Tuning a minibinder against a Microvirga DUF3572 protein

The starting design was a helical minibinder of 94 residues that lay against a DUF3572 domain-containing protein from Microvirga, using its second and third helices and the loop between them. All structures and changes in binding described here were computed, not measured.

Target sequence: MNTPLKRVTREEAENVALGAFSFLTGDEERLSRFLAVSGLRPDTIRSAASSPGFFAGILDYVVSDEPLLLALAKDLNTKPEHIVQAHWTLSPSEFE

Starting design: SKELEREVKRLLKKAKRVLKEAKRIAKGTSYEENVRILEQHRASLARALPGIKRFGLPPAMADRMHRLARGQLKEVIADAREVIRRARAEKAAN

The two are predicted to dock like this:
Amino acid sequence: MNTPLKRVTREEAENVALGAFSFLTGDEERLSRFLAVSGLRPDTIRSAASSPGFFAGILDYVVSDEPLLLALAKDLNTKPEHIVQAHWTLSPSEFE
Amino acid sequence: SKELEREVKRLLKKAKRVLKEAKRIAKGTSYEENVRILEQHRASLARALPGIKRFGLPPAMADRMHRLARGQLKEVIADAREVIRRARAEKAAN
């Protein structure tokens, strides 16, 4: 059975991304890995957070790492599919 | 805002109190795991919120994160109260 991806609103998707950011920054090891992969430092996060695509970048990081995606879903008390749908909403695509 | 930040702090304390009660009442019932998950969520929120100042997040983003945390904490509290009701019902049935 193929469940189609539901479109979540941009506002809802950004709230999921903010939840993901809180999750990543709420644990020192998660934060360290995120900074290392993203090339960000603690002192550049403010500037990055003002950039278009910050939320999309956070969700891209999470959905690309299945164990992390599943851990986030548990933390948010939601399904991994919801986070994937939020990622879809925020990500550039061929038909955008 | 300072008012929203104070509300979030009050909700963190309230969630901690309700979950302490839920943990006591759910002991020995099928609801112990539910309490554990809710406490993990509360603790994750408590650890994440200082990051707003730590990283100097834009004011609009900081406000949005506090509003999101407020909603999540209200849900944790509601869920913990439901666990208390269900755990009491389970004990009464046994």

On the binder's second helix, Phe55 nestled among target Thr25, Leu31, Pro42 and Ile45, while Ser44, Arg47 and Arg54 made polar contacts. The loop met target Phe21, Arg46 and Ala49. From the third helix, Met61, Arg64, Met65 and Leu68 gathered around target Leu18. Each trial mutated the best design so far, called the working design, and was compared with it.

The first trial combined Arg47Ala and Phe55Pro, a change predicted to reduce affinity greatly. Binder Arg47 had hydrogen-bonded to the backbone of target Gly26, and binder Phe55 had covered a largely hydrophobic patch. The variant could not be placed reliably. Proline removes the aromatic ring and can distort a helix, but its effect could not be separated from the loss of the arginine.

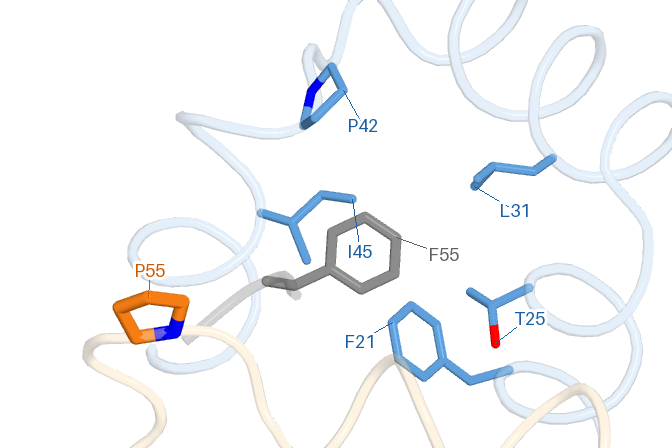
Phe55Pro overlaid on the earlier pose, with the old side chain gray, the new one orange, and target Phe21, Thr25, Leu31, Pro42 and Ile45 blue. Only one of the repeated predictions is pictured each time, with dashes for its possible hydrogen bonds; a bond that most other predictions lack is treated as absent in the text.

With Arg54Asn, the complex was expected to be less stable. Binder Arg54 had formed a salt bridge with target Glu28. No dependable pose emerged for the variant, but asparagine is short and uncharged, and probably could not replace that pairing.

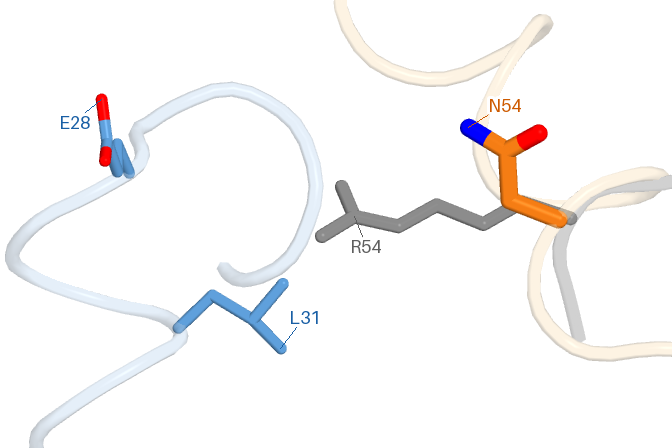
Arg54Asn beside target Glu28 and Leu31.

In the Ser30Thr variant, the modelled interaction was essentially preserved. This binder loop position made no lasting contact with the target as either residue, so the extra methyl group apparently had little to affect.

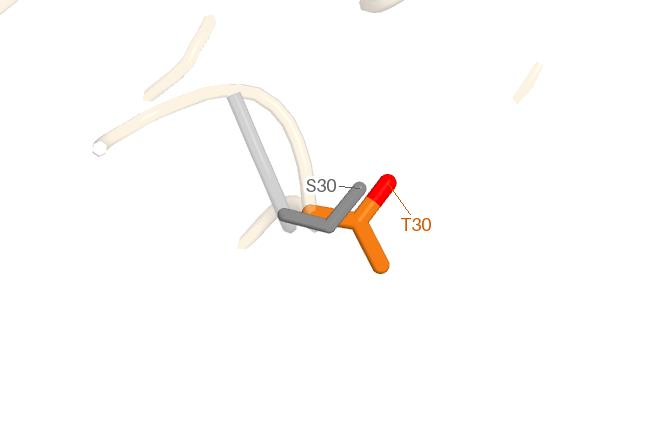
Ser30Thr, with no target residue near enough to draw.

Leu68Glu left the binder's predicted hold far looser. On the third helix, the leucine had rested against target Asn15 and Leu18. Where the glutamate would sit was uncertain, but pressing a charge against Leu18 would mean stripping away its water with little in return. Nearby target Glu14 may also have repelled it.

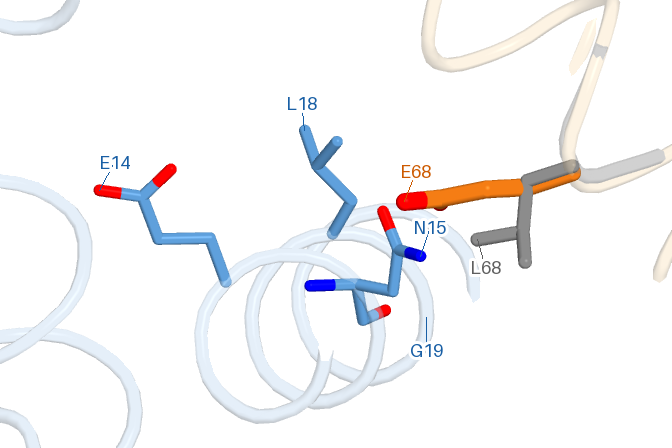
Leu68Glu overlaid on the earlier pose, with target Glu14, Asn15, Leu18 and Gly19.

The prediction for Gly56Glu was roughly affinity-neutral. In the binder's loop, the glycine backbone had hydrogen-bonded to target Arg46. Glutamate only grazed that arginine, and binder Met65 lost its contact with target Leu18. Putting opposite charges near each other was not enough to produce a salt bridge.

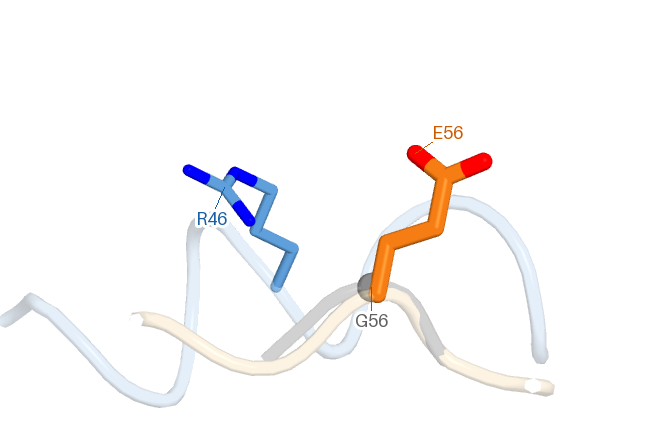
Gly56Glu next to target Arg46.

Together, His41Glu and Met61Gly were computed to be a strongly affinity-reducing change. Binder His41, on the second helix, had only brushed target Asp75, whereas Met61 had lain against target Leu18, Phe21, Ala49 and Phe54. The variant had no trustworthy pose. Glycine would remove that packing and could loosen the third helix, while glutamate might repel Asp75, so either mutation could have contributed.

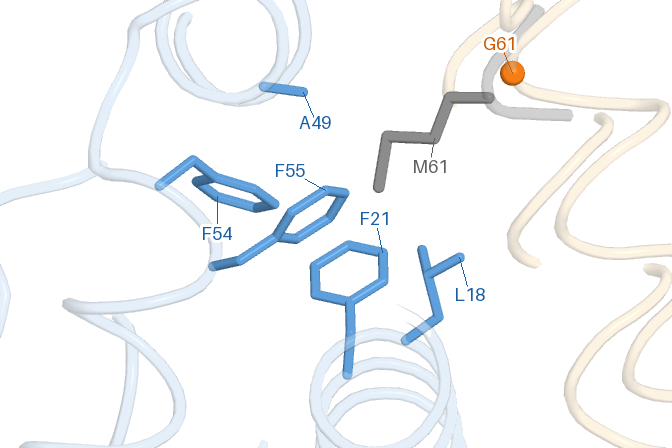
Met61Gly overlaid on the earlier pose, with target Leu18, Phe21, Ala49, Phe54 and Phe55.

Once the binder acquired Met65Tyr, the predicted complex was far less stable. The methionine had fitted against target Leu18 and Phe21, and the variant's placement was unresolved. A rigid ring tipped with a hydroxyl may have been too bulky for a space that suited a flexible, nonpolar chain.

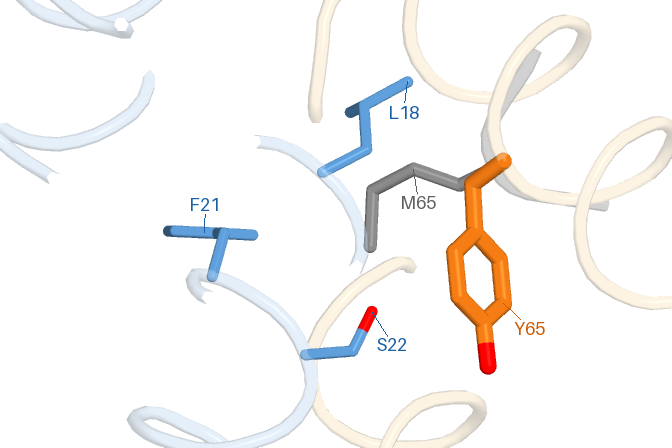
Met65Tyr facing target Leu18, Phe21 and Ser22.

With Met65Arg at the same position, the computed interaction was weakened. Again there was no reliable pose. Arginine is flexible, which may explain why it cost less than tyrosine, but it would bring a charge to the hydrophobic surface that methionine had covered.

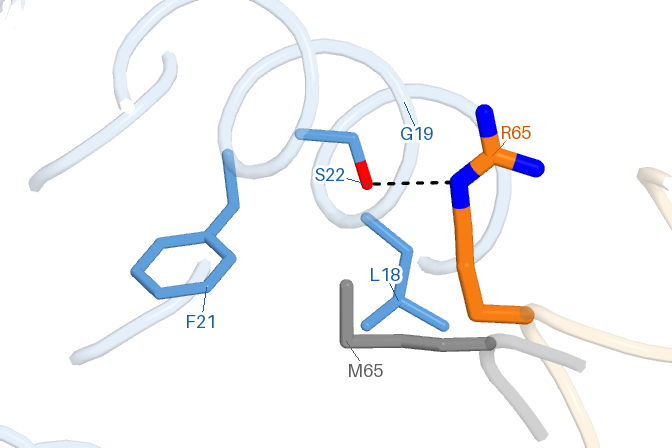
Met65Arg facing target Leu18, Gly19, Phe21 and Ser22.

Arg54His loosened the modelled hold on the target. The salt bridge to target Glu28 was again at stake, and the new contacts could not be established. Histidine is shorter than arginine and mostly neutral, so both replacements at this position suggested a need for reach and positive charge.

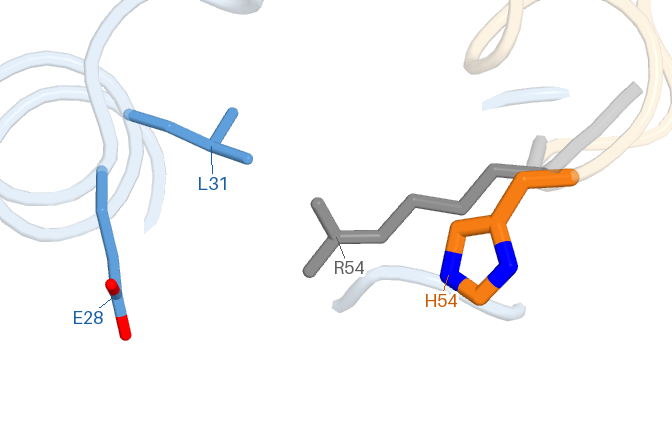
Arg54His beside target Glu28 and Leu31.

The next trial paired Gln40Val with Phe55Gln, and the prediction was a large loss of affinity. Binder Gln40, on the second helix, had scarcely reached target Asp75, while binder Phe55 had been lodged against target Leu31, Pro42 and Ile45. Trading that ring for a polar amide seemed the likelier cause, though two mutations and an uncertain pose left the question open.

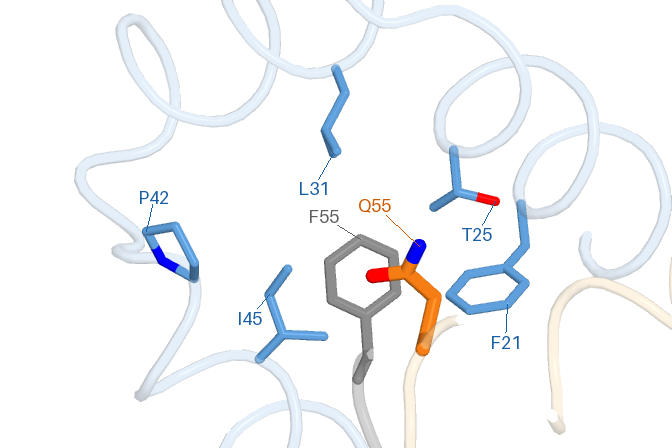
Phe55Gln among target Phe21, Thr25, Leu31, Pro42 and Ile45.

Pro58Tyr with Met61Leu was modelled as a sharply affinity-reducing change. In the binder's loop, Pro58 had touched target Ala49, which also formed part of the hydrophobic surface under binder Met61. No clear binding arrangement emerged. Losing proline may have altered the loop, or branched leucine may have fitted poorly where methionine could bend.

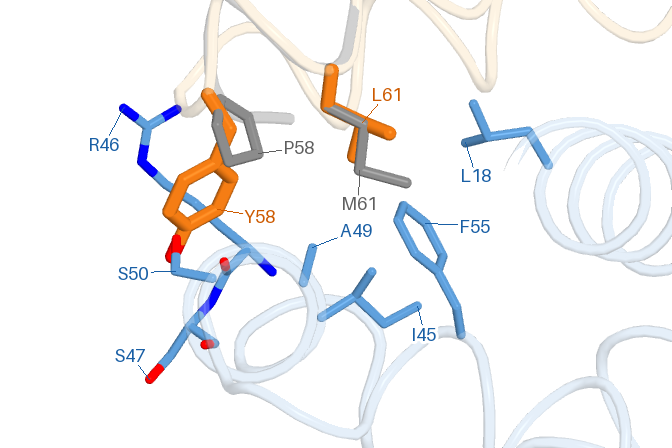
Met61Leu and Pro58Tyr overlaid on the earlier pose, with target Leu18, Ile45, Arg46, Ser47, Ala49, Ser50 and Phe55.

With Gly51Ala and Gly56Gln, the complex was expected to be more stable. Binder Gly51 had made no consistent contact, but alanine reached target Thr25, and Gln56 kept the backbone hydrogen bond to target Arg46. Packing was lost between binder Arg47 and target Gly26, and between binder Met65 and target Leu18. Alanine may have filled a small gap and steadied the second helix, although neither mutation was tried alone. Both entered the working design.

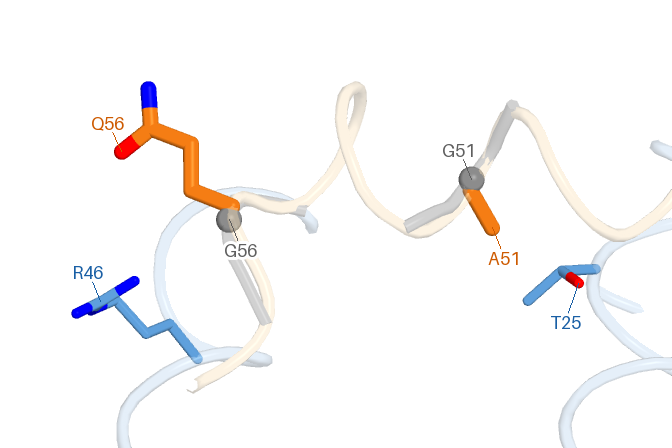
Gly56Gln and Gly51Ala with target Thr25 and Arg46.

In the Arg47Met variant, the predicted interaction stayed about the same. Binder Arg47 had donated a hydrogen bond to the backbone of target Gly26, and methionine leaned against that glycine instead. One modest contact seemed to stand in for another, and the working design kept its arginine.

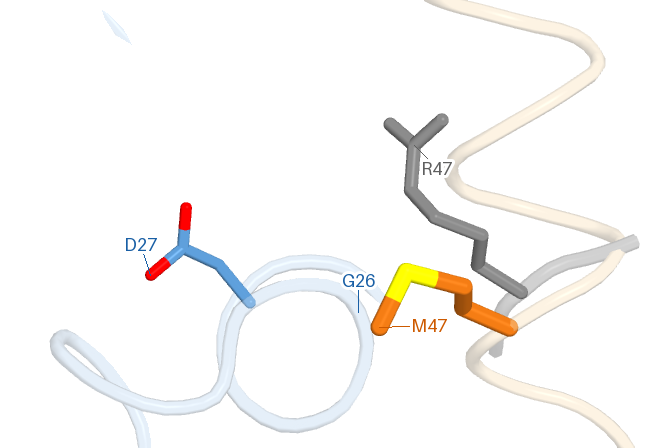
Arg47Met near target Gly26 and Asp27.

Phe55Glu made the computed hold much looser. The binder's ring had been seated on target Leu31, Pro42 and Ile45, nonpolar side chains with nothing to offer a carboxylate. Although the variant's pose was unreliable, this single mutation isolated the importance of binder Phe55, which the earlier pairs had only suggested.

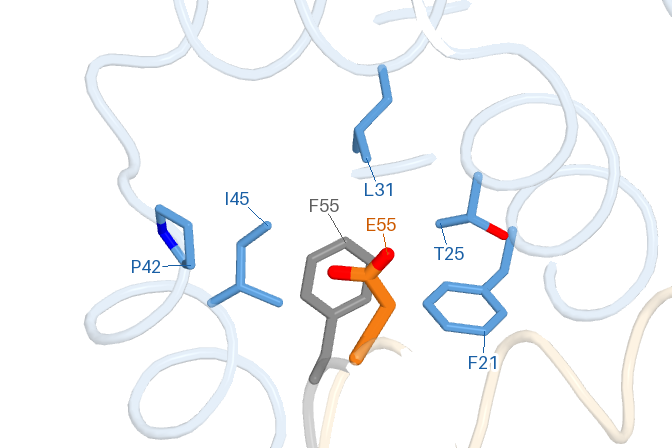
Phe55Glu among target Phe21, Thr25, Leu31, Pro42 and Ile45.

The prediction for Gly71Lys was strongly affinity-enhancing. Neither residue at this third-helix position held a steady target contact in this comparison, so direct contacts did not explain the gain. Elsewhere, binder Ser44 gained a hydrogen bond to the backbone of target Asp75, binder Arg47 left target Gly26 for a salt bridge with Asp75, and binder Phe55 met target Phe21. Binder Ala51 and Met65 lost their packing against target Thr25 and Phe21, respectively. Replacing glycine may have firmed up the helix and shifted how the binder sat. Lys71 was carried forward.

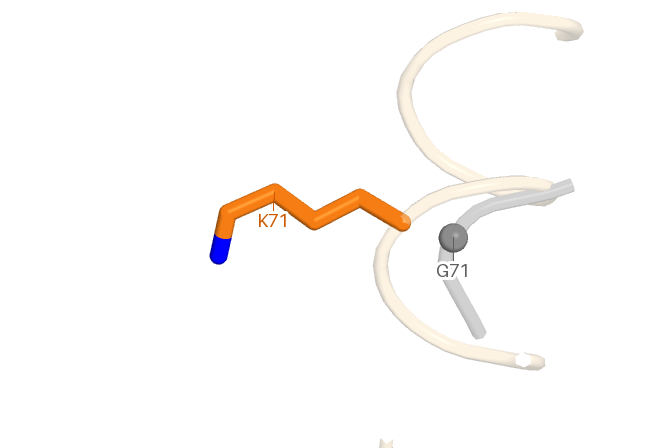
Gly71Lys, with no target residue near enough to draw.

Arg64Ala was predicted to be a severely affinity-reducing change. Binder Arg64 had lain along target Glu14 and Leu18, forming a salt bridge with Glu14 and a hydrogen bond with target Asn15. Alanine kept only a glancing contact with Leu18. Binder Ser44 and Arg47 also lost their bonds to target Asp75, and contacts regained with target Ser22, Thr25 and Gly26 apparently did not compensate.

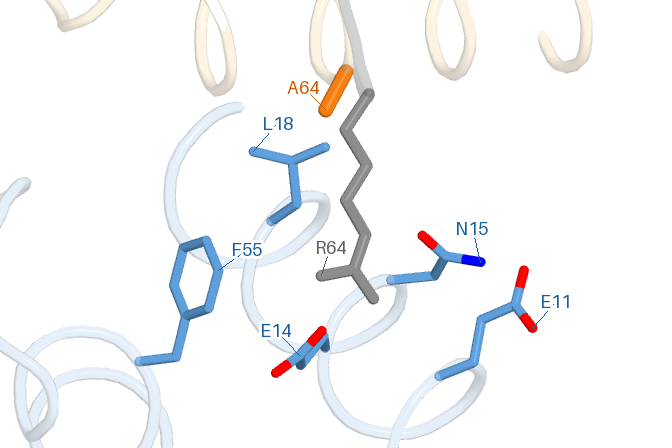
Arg64Ala with target Glu11, Glu14, Asn15, Leu18 and Phe55.

Given Arg64His instead, the modelled complex was more stable. Histidine replaced the salt bridge to target Glu14 with a hydrogen bond and settled against the target's own Phe55. On the second helix, binder Ile37 reached target Asn77, Gln40 bonded to the backbone of target Lys74, and Ser44 traded its bonds to target Asp75 for a backbone bond to target Ser22. Binder Phe55 lost touch with target Phe21. Unlike alanine, histidine offered both a polar group and a surface for packing, which may be why the full charge was dispensable. His64 joined the working design.

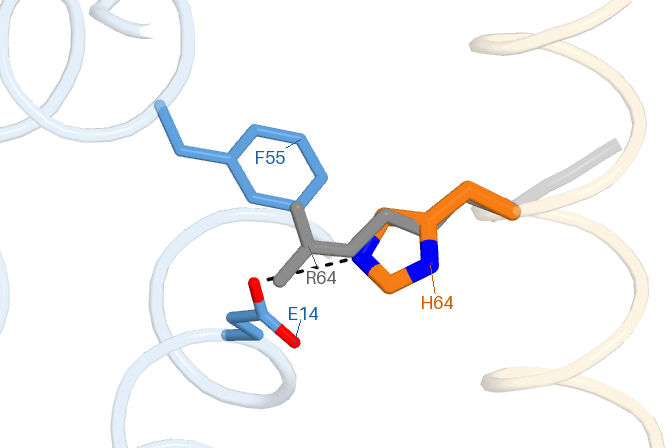
Arg64His with target Glu14 and Phe55, the old binder overlaid on the new pose.

In the Met61Arg variant, the computed interaction was largely preserved. Binder Met61 by now rested on target Phe54 and Phe55. Arginine kept the Phe54 contact and hydrogen-bonded to the backbones of target Ala49 and Ser51, while binder Arg47 lost a bond to target Ser22 and binder Met65 lost contact with target Phe54. Gains and losses seemed to cancel, and methionine stayed.

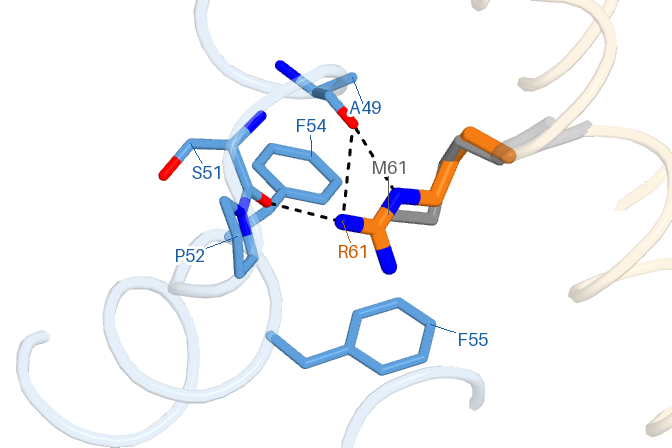
Met61Arg with target Ala49, Ser51, Pro52, Phe54 and Phe55.

Ser30Thr, tried again on the updated working design, left the predicted hold about as it was. Neither serine nor threonine engaged the target from this loop, and the mutation was not kept.

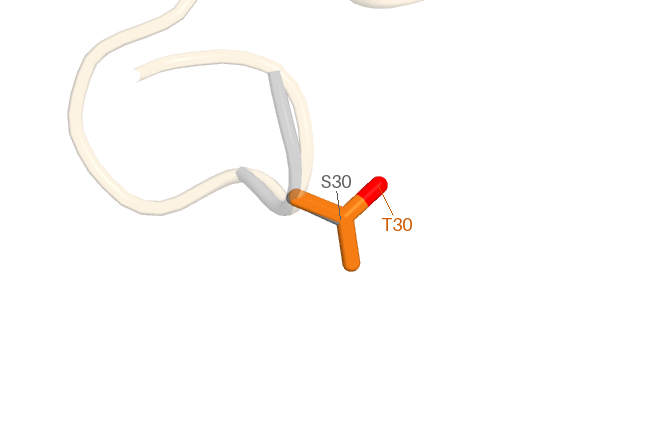
Ser30Thr, with no target residue within drawing range.

The best design overall carried Gly51Ala, Gly56Gln, Arg64His and Gly71Lys, and was predicted to bind far better than the start.

Final design: SKELEREVKRLLKKAKRVLKEAKRIAKGTSYEENVRILEQHRASLARALPAIKRFQLPPAMADHMHRLARKQLKEVIADAREVIRRARAEKAAN

Its interface was modelled with confidence. In this structure, binder Lys71 formed a salt bridge with target Glu11, a contact not seen when the lysine was introduced, and binder Gln72 hydrogen-bonded to target Asn15.

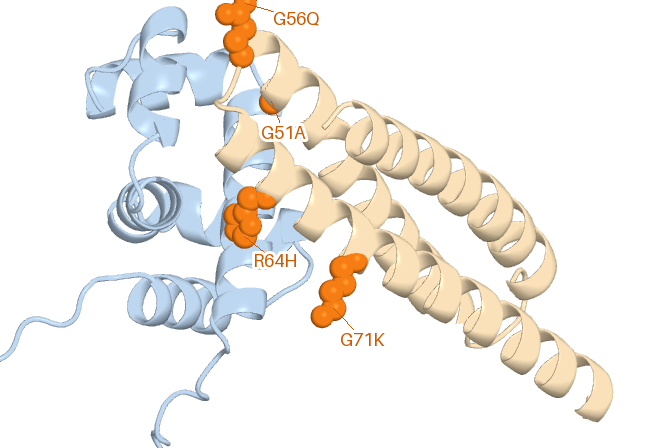
The whole final complex, with the target pale blue, the binder pale orange and side chains that differ from the start as orange spheres.

For this target, the predictions favored a hydrophobic center. Binder position 55 was best left as phenylalanine, against target Thr25, Leu31, Pro42 and Ile45. Binder Met61, Met65 and Leu68 supplied nonpolar chains for the surface formed by target Leu18, Phe21, Phe54 and Phe55. Position 61 also accepted arginine, probably because its long chain could pack while its tip found backbone partners.

Around that center, the predictions favored arginine at binder position 54 for target Glu28, and histidine at 64, where it could both bond to target Glu14 and pack against target Phe55. Lysine was preferred over glycine at helical position 71, as was the pairing of Ala51 and Gln56 over the original glycines. Positions 30, 47 and 56 each tolerated a single substitution. The changes to avoid were an acidic residue at 55 or 68, tyrosine or arginine at 65, a shorter neutral residue at 54, and trimming position 64 to alanine.